# An antibody Fv against a WXG100 family protein

The surface this antibody covers is a stretch of helices on a WXG100 family type VII secretion target from Chloroflexota. Methionines, phenylalanines and small alanines lie there among glutamines and acidic side chains.

Target sequence: MNDDITVMDLNATEDASMMLANVFDEIQKQMAMVQMALQFIEENGRGKWLDAVRDDVDMLQLQLTESAALTADISDYLFDMVNTFRGDSEYVDGDDLEDYE

Starting Fv: VH: DVQLQESGPSLVKPSQTLSLTCSVTGDKISRQRSSWIRKFPGNRLEYMGYVRFNGGTNYNPSLKSRISITRDTSKNQYYLDLNSVTTEDTATYYCANGRDVYWGQGTLVTVSA VL: DIVLTQSPATLSVTPGNSVSLSCRASQSVWGFLHWYQQKSHESPRLLIKFVSSLMSGIPSRFSGSGSGTDFTLSINSVETEDFGMYFCQQELNGPATFGGGTKLEIK

Predicted structure:
Amino acid sequence: MNDDITVMDLNATEDASMMLANVFDEIQKQMAMVQMALQFIEENGRGKWLDAVRDDVDMLQLQLTESAALTADISDYLFDMVNTFRGDSEYVDGDDLEDYE
Amino acid sequence: DVQLQESGPSLVKPSQTLSLTCSVTGDKISRQRSSWIRKFPGNRLEYMGYVRFNGGTNYNPSLKSRISITRDTSKNQYYLDLNSVTTEDTATYYCANGRDVYWGQGTLVTVSA
Amino acid sequence: DIVLTQSPATLSVTPGNSVSLSCRASQSVWGFLHWYQQKSHESPRLLIKFVSSLMSGIPSRFSGSGSGTDFTLSINSVETEDFGMYFCQQELNGPATFGGGTKLEIK
Repeated sequence: MNDDITVMDLNATEDASMMLANVFDEIQKQMAMVQMALQFIEENGRGKWLDAVRDDVDMLQLQLTESAALTADISDYLFDMVNTFRGDSEYVDGDDLEDYE
Repeated sequence: DVQLQESGPSLVKPSQTLSLTCSVTGDKISRQRSSWIRKFPGNRLEYMGYVRFNGGTNYNPSLKSRISITRDTSKNQYYLDLNSVTTEDTATYYCANGRDVYWGQGTLVTVSA
Repeated sequence: DIVLTQSPATLSVTPGNSVSLSCRASQSVWGFLHWYQQKSHESPRLLIKFVSSLMSGIPSRFSGSGSGTDFTLSINSVETEDFGMYFCQQELNGPATFGGGTKLEIK
């Protein structure tokens, strides 16, 4: 019955959450650029080669969307865990004061 | 528990700058984005923009010449400045954090002569 | 800017019945489509992210589906606490934008 012992470095976990939020933002930016590139090609081309490009881009976007969603989920989970361990306190202890930009 | 609270004037005259503060209690300002969203009369929502912990910003292009979103991590606060307001800026202003999971209760700002 | 068109504008339903709310985008937003609920006198609440991923604490009677430009929020067996406004939101390209909302009200 011994309870699991949980050890969490709150500053490191918060840093990891932030790093993953940055990864999500980058995936999103790259996906927007891919969509713009496809729109440009569709405005300037025709034929079965374009159908093949469209199919490949669609496969790419499905994979990137799932990666972005998972990255966001992990970032959110870590952020929520940090909030949970710090509780409902009206103030932050000293380990939070080491977060500089 | 993370709690957000908007504060600032409820009435602003045209051509002035609207300045609002979002205060975060119960934890630090998220290292994820810190956002401002407004709701116009008639239930239309507009995403105004956000600031990241590192100071990077993303602003709605329709507001880019007038908007500034900044933060002060030592006070656990971030801010909206909207310049040159008109009556069309009358709205309820919300702050949001944690990639828009945590929201303040909103503050109504009326722009009127 | 990507325009999100929600329909119907108002949906009247008797509790216990199921409903579907539509959101259509002016161009593909792929899977970057989220759903919010806003009850009277409350702030918006994120219900579903990335089309179909239910947020923690949201009842399983809520679900999302769709792709590309056409998306649906479904509520099985509407409860009295579900009445209010529902907004879709995209964040793939350009500024993030919201739909005009659907008001879910008691019949």

Binder residues carry H: or L: for the heavy or light chain, and target residues have no prefix. Numbering is sequential along each chain. All structures and effects on binding here are computed, with no experiment behind them.

Initially, the heavy chain lies over Met18, Asp25, Asp76 and Phe79, and the light chain over Phe24, Gln28, Met31 and nearby alanines. Each candidate is built from and compared with the working design, the best so far.

## L:p.Phe50Lys

L:p.Phe50Lys pushes predicted binding sharply downward. In CDR-L2, L:Phe50 rests against Phe24, Ala69 and Ala72. The variant cannot be placed reliably, but a charged, flexible lysine is presumably a poor substitute for a ring on this nonpolar patch.

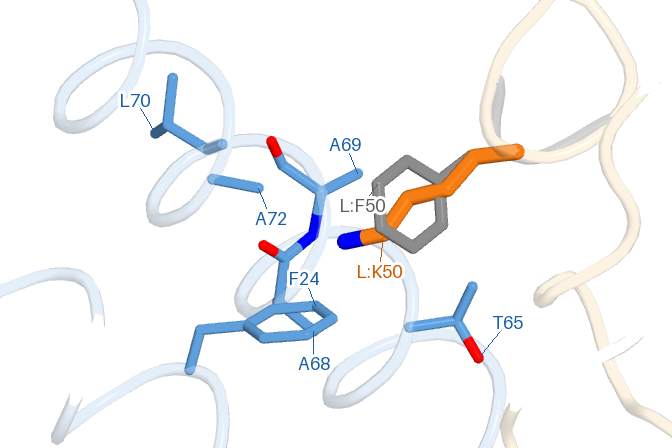
L:p.Phe50Lys laid onto the earlier pose near Phe24, Ala69 and Ala72, with the old side chain gray, the new one orange and target residues blue. Each close-up shows one of several predicted models, with close polar atoms joined by dashes; the description keeps to bonds found in a majority of the models.

## L:p.Gly31Leu

Bearing L:p.Gly31Leu, the binder is predicted to bind much less strongly. This CDR-L1 glycine only grazes Gln61 and Thr65. With no dependable model of the variant, I can only suspect that leucine crowds the helix or strains the loop.

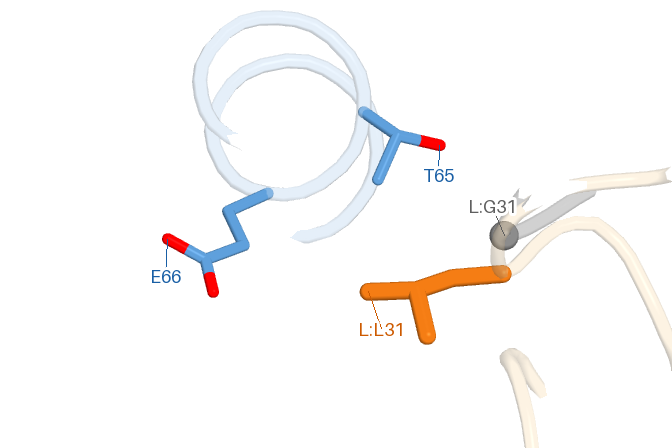
L:p.Gly31Leu beside Thr65 and Glu66.

## H:p.Lys28Tyr + H:p.Phe53Pro

With H:p.Lys28Tyr + H:p.Phe53Pro, predicted affinity decreases. In CDR-H1, a lysine without steady contacts becomes a tyrosine that merely brushes Glu14 and Arg86. In CDR-H2, proline gives up the phenylalanine's packing against Met18 and just reaches Asn22. The pose shifts, and H:Arg31 trades its Asp15 salt bridge for a hydrogen bond to Asn83. Uncovering Met18 is a plausible cost, though neither mutation is isolated.

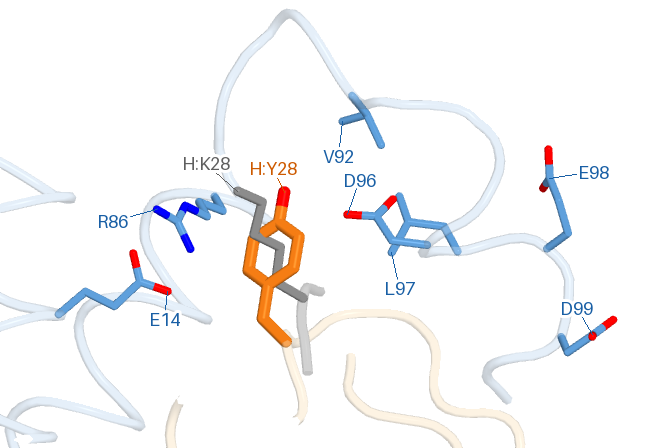
H:p.Lys28Tyr with Glu14, Arg86 and the target's tail.

## H:p.Tyr102Leu + L:p.Phe32Arg

Modelling places H:p.Tyr102Leu + L:p.Phe32Arg far below the working design. H:Tyr102, in CDR-H3, touches Phe79 and hydrogen-bonds to Asp80, while L:Phe32, in CDR-L1, sits among Phe24, Gln28, Met31 and Ala68. No trustworthy pose emerges. Losing the hydroxyl or putting charge into that largely nonpolar hollow could each be responsible.

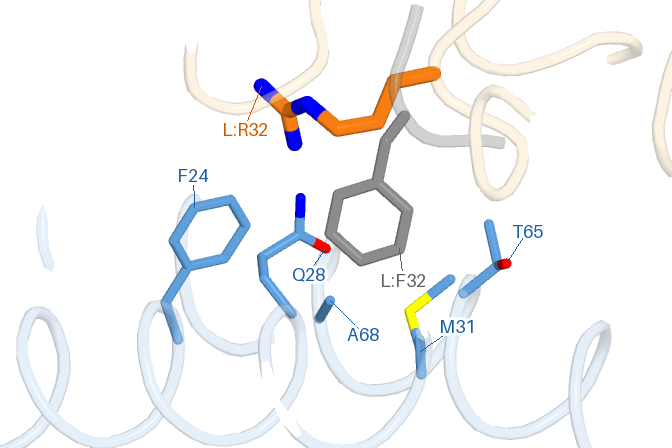
L:p.Phe32Arg among Phe24, Gln28, Met31 and Ala68.

## L:p.Phe50Trp

If L:p.Phe50Trp is introduced, binding is expected to weaken greatly. The variant's placement is uncertain, but aromatic character alone evidently does not suffice. The space over Phe24, Ala69 and Ala72 may fit one ring better than a fused pair.

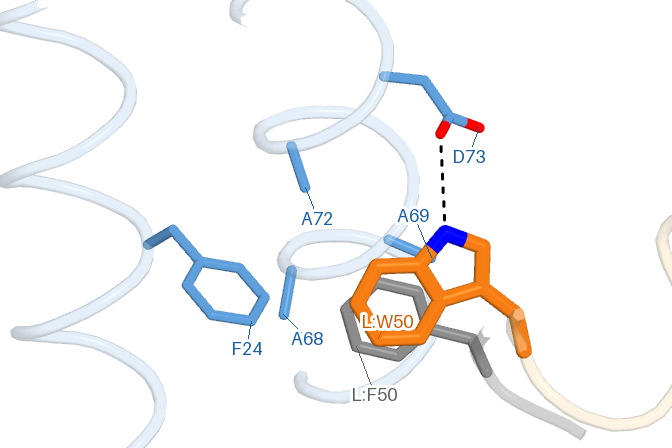
L:p.Phe50Trp near Phe24, Ala69 and Ala72.

## H:p.Arg52Trp + H:p.Gly98Asp

For H:p.Arg52Trp + H:p.Gly98Asp, the computed verdict is impairment. Tryptophan cannot make the salt bridge from H:Arg52, in CDR-H2, to Asp25. The aspartate adds negative charge where the CDR-H3 glycine skims Asp76 and Phe79. Both seem electrostatically unfavorable, although no reliable structure confirms either explanation.

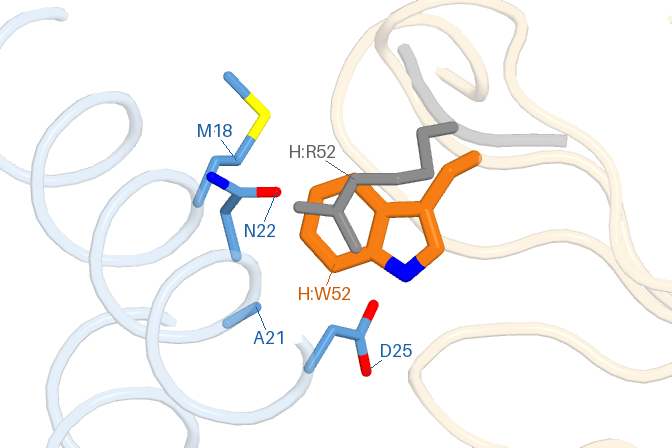
H:p.Arg52Trp near Met18, Asn22 and Asp25.

## H:p.Lys28Asp + H:p.Phe53Leu

H:p.Lys28Asp + H:p.Phe53Leu drives modelled binding far down, and the pose is unresolved. Aspartate may be repelled by Glu14 and the acidic tail, and leucine may cover Met18 less well than phenylalanine. The pair does not separate these possibilities.

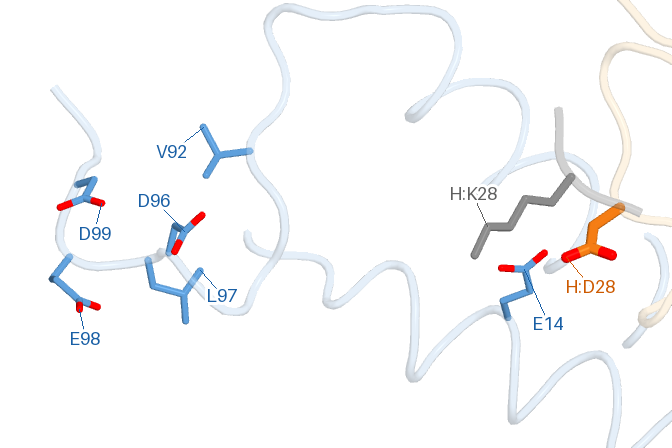
H:p.Lys28Asp with Glu14, Asp96, Glu98 and Asp99.

## H:p.Tyr102Gln + L:p.Phe50Arg

Carrying H:p.Tyr102Gln + L:p.Phe50Arg, the Fv is predicted to bind far more weakly. It loses one ring against Phe79 and another against Phe24 and the alanines, and has no credible pose. The result echoes lysine at L:50, although the heavy-chain mutation may contribute.

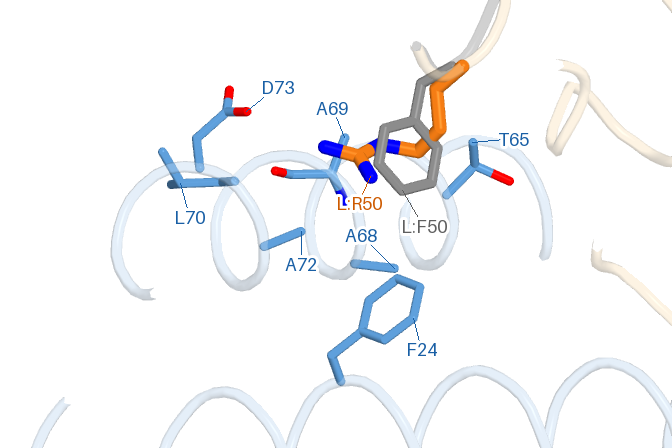
L:p.Phe50Arg laid onto the earlier pose near Phe24, Ala69, Ala72 and Asp73.

## H:p.Lys28Arg

With H:p.Lys28Arg, predicted affinity stays about where it is. Unlike lysine, arginine forms salt bridges to Glu14 and Asp93, but it also approaches the like-charged Arg86. Elsewhere, L:Gln27 gains a hydrogen bond to Gln35 and H:Val2 leaves Asn83. Gains and costs apparently cancel, so the mutation is not adopted here.

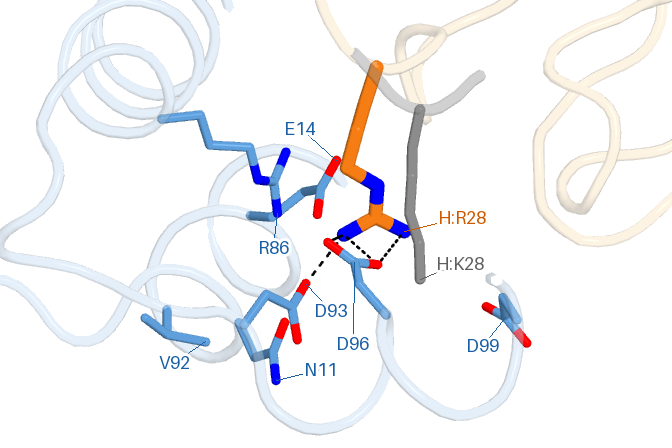
H:p.Lys28Arg with Glu14, Arg86 and Asp93.

## H:p.Ser30Thr + H:p.Arg31His

H:p.Ser30Thr + H:p.Arg31His comes out roughly level with the working design in predicted binding. In CDR-H1, threonine loses the serine's contact with Phe79. Histidine exchanges the arginine's Asp15 salt bridge and Met18 contact for a hydrogen bond to Glu14 and packing against Phe79. H:Phe53 gains Ala21 and Asn22, while H:Tyr102 loses Phe79 and Asp80. This looks like an even trade, and the starting Fv remains the working design.

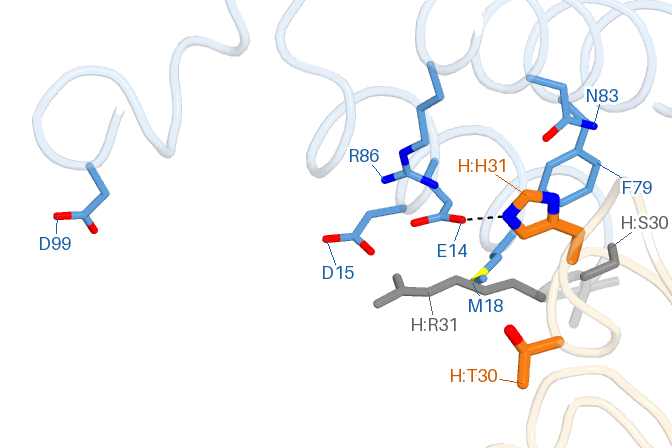
H:p.Ser30Thr + H:p.Arg31His near Glu14, Asp15, Met18 and Phe79.

## H:p.Arg99Tyr

If H:p.Arg99Tyr is introduced, predicted binding weakens severely. This CDR-H3 arginine lies against Ala72, hydrogen-bonds to its backbone and forms a salt bridge with Asp76. The variant's geometry is uncertain, but a neutral ring is unlikely to reproduce that combination.

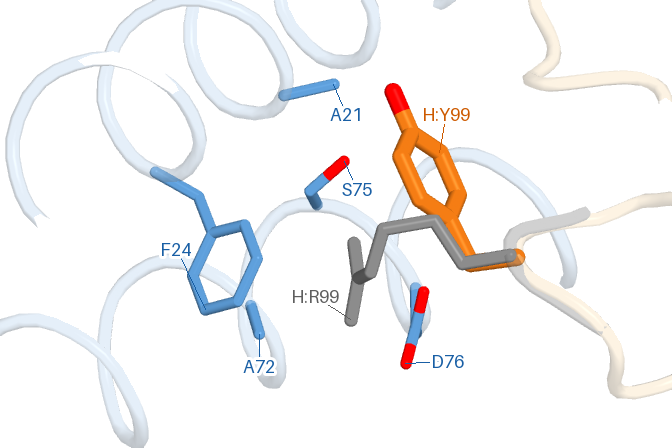
H:p.Arg99Tyr laid onto the earlier pose near Phe24, Ala72 and Asp76.

## L:p.Gly31Gln + L:p.Asn93Leu

The predicted verdict on L:p.Gly31Gln + L:p.Asn93Leu is heavy impairment. Again, a side chain at L:31 accompanies an unreliable pose, consistent with a need for glycine near Thr65. Replacing L:Asn93, which touches Ala32 from CDR-L3, could also matter.

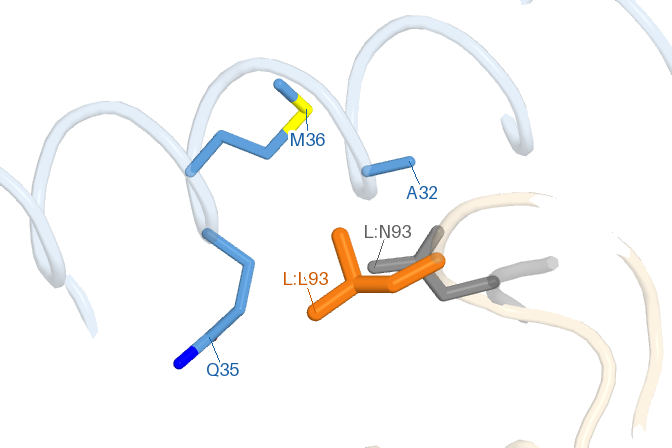
L:p.Asn93Leu near Ala32, Gln35 and Met36.

## H:p.Arg99Lys

H:p.Arg99Lys sends predicted binding steeply downward, leaving no convincing pose. The charge is preserved, so with the tyrosine result this suggests a need for arginine itself. Its broad guanidinium group can plausibly engage Asp76 and the Ala72 backbone together, as a single amine would struggle to do.

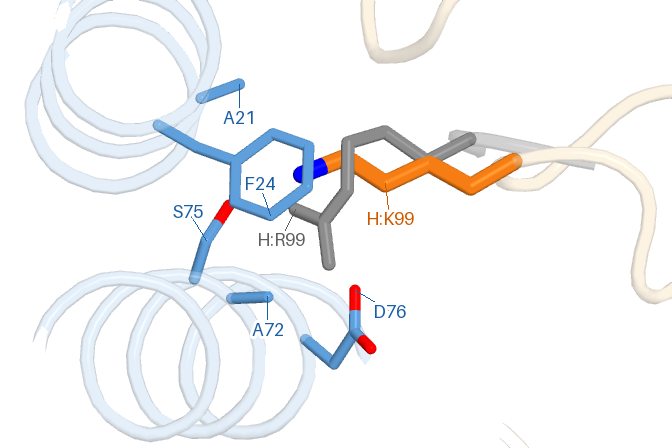
H:p.Arg99Lys near Phe24, Ala72 and Asp76.

## L:p.Phe32Trp

Bearing L:p.Phe32Trp, the binder is predicted to bind more strongly. Tryptophan keeps the contacts with Phe24, Gln28, Met31 and Ala68, and adds packing and a hydrogen bond to Thr65. The indole probably fills the hollow better while supplying a donor that phenylalanine lacks. The pose shifts, bringing L:Phe50 against Thr65 and H:Arg31 against Phe79, while the Asp15 salt bridge and H:Tyr102's contact with Phe79 disappear. This becomes the working design.

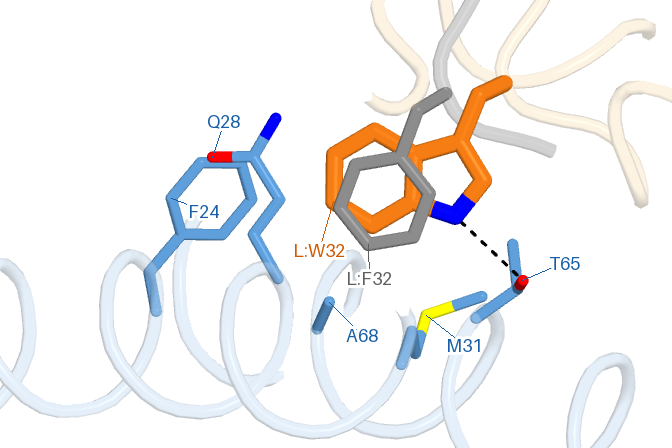
L:p.Phe32Trp among Phe24, Gln28, Met31, Thr65 and Ala68.

## H:p.Ser30Tyr + L:p.Trp32Leu

With H:p.Ser30Tyr + L:p.Trp32Leu, predicted affinity falls a long way. Tyrosine reaches Phe79, where the serine now has no steady contact. Leucine, however, retains only Gln28 and Met31, giving up Phe24, Thr65 and Ala68, and L:Phe50 also loses Thr65. An underfilled hollow is the likelier cause, though the tyrosine is not tested alone. L:Trp32 stays.

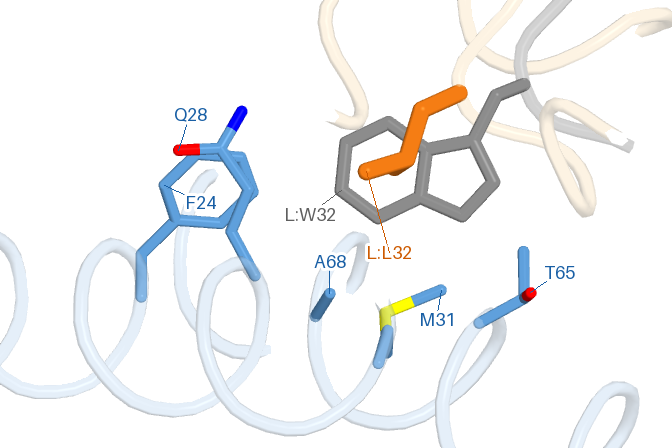
L:p.Trp32Leu among Phe24, Gln28, Met31, Thr65 and Ala68.

## H:p.Lys28Arg + H:p.Arg31His

Modelling puts H:p.Lys28Arg + H:p.Arg31His above the working design. Where lysine only brushes Asn83, H:Arg28 hydrogen-bonds to it, lies against Phe79 and forms a salt bridge with Glu14, though still near Arg86. H:His31 keeps its predecessor's Phe79 contact and adds packing against Glu14 and Met18, with hydrogen bonds to Glu14, Ser17 and the Met18 backbone. H:Gln32 gains bonds to Ser75 and Asp76, while H:Arg99 loses its Asp76 salt bridge and Ala72 packing.

Both mutations appeared earlier in candidates with no net effect, so the gain may depend on their pairing or on the pose adopted with L:Trp32. Both are carried forward.

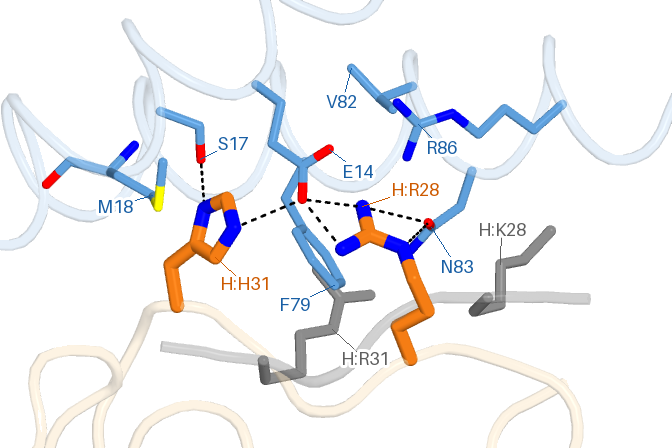
H:p.Lys28Arg + H:p.Arg31His with Glu14, Ser17, Met18, Phe79 and Asn83.

## L:p.Glu91Tyr + L:p.Ala96Phe

If L:p.Glu91Tyr + L:p.Ala96Phe is introduced, binding is expected to improve. Local contacts in CDR-L3 explain little: tyrosine keeps the glutamate's backbone hydrogen bond to Gln28, and phenylalanine only grazes Gln28, replacing an alanine without steady contacts. Further away, H:Arg52 gains a hydrogen bond to Asn22 and H:Arg99 recovers its Asp76 salt bridge. Removing negative charge near an acidic target, or bracing the loops with aromatics, might account for it. The pair joins the working design.

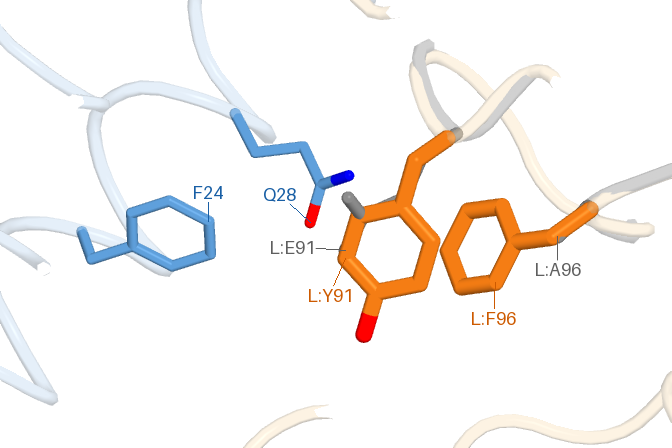
L:p.Glu91Tyr + L:p.Ala96Phe near Phe24 and Gln28.

## H:p.Gln32Arg

For H:p.Gln32Arg, the computed verdict is essentially no change. In CDR-H1, the glutamine's hydrogen bonds to Ser75 and Asp76 give way to salt bridges with Asp76 and Asp80 and packing against Phe79. L:Ser28 and L:Trp30 gain contacts, but H:His31 loses its bond to Ser17 and H:Arg33 leaves Phe24. The exchanges seem to balance, and glutamine stays.

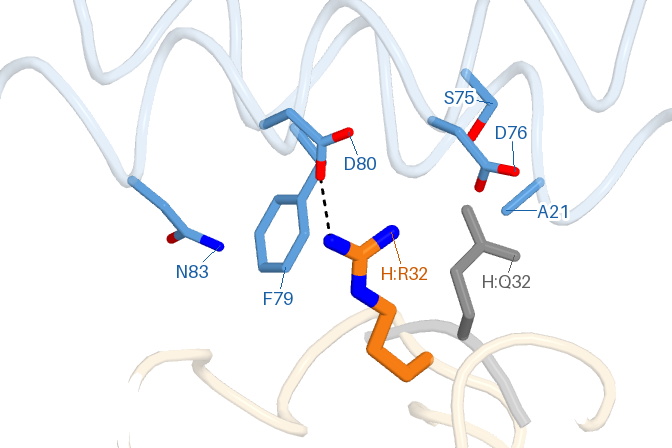
H:p.Gln32Arg near Ser75, Asp76, Phe79 and Asp80.

## The resulting design

The best design overall carries H:p.Lys28Arg + H:p.Arg31His + L:p.Phe32Trp + L:p.Glu91Tyr + L:p.Ala96Phe. It is predicted to bind far better than the starting Fv, with a confidently modelled interface.

Final Fv: VH: DVQLQESGPSLVKPSQTLSLTCSVTGDRISHQRSSWIRKFPGNRLEYMGYVRFNGGTNYNPSLKSRISITRDTSKNQYYLDLNSVTTEDTATYYCANGRDVYWGQGTLVTVSA VL: DIVLTQSPATLSVTPGNSVSLSCRASQSVWGWLHWYQQKSHESPRLLIKFVSSLMSGIPSRFSGSGSGTDFTLSINSVETEDFGMYFCQQYLNGPFTFGGGTKLEIK

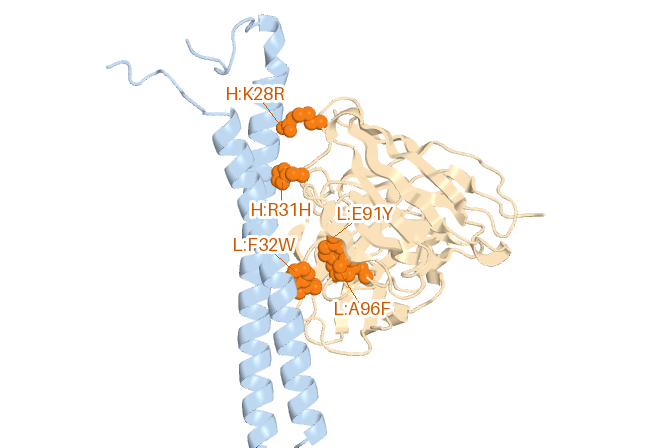
The final complex, with the target pale blue, the binder pale orange and side chains that differ from the start as orange spheres.

## What this target wants

The predictions favor closely fitted aromatics from the light chain. Tryptophan at L:32 fills the hollow formed by Phe24, Gln28, Met31, Thr65 and Ala68 and hydrogen-bonds to Thr65. Nearby, L:50 prefers phenylalanine and L:31 glycine. Tyrosine at L:91 and phenylalanine at L:96 are favored as a pair.

From the heavy chain, they favor well-placed polar groups, above all arginine at H:99 for Asp76 and Ala72. H:Arg28 and H:His31 work together around Glu14, Ser17, Phe79 and Asn83. H:Arg52 at Asp25 and H:Phe53 against Met18 look worth keeping, although they were only changed alongside other residues.

The predictions argue against positive charge or extra bulk at L:50, bulky side chains at L:31 and even lysine at H:99. Less directly, they discourage leucine or arginine at L:32 and new acids facing the target's carboxylates. Additional salt bridges alone do not guarantee better predicted binding, even on this acidic surface.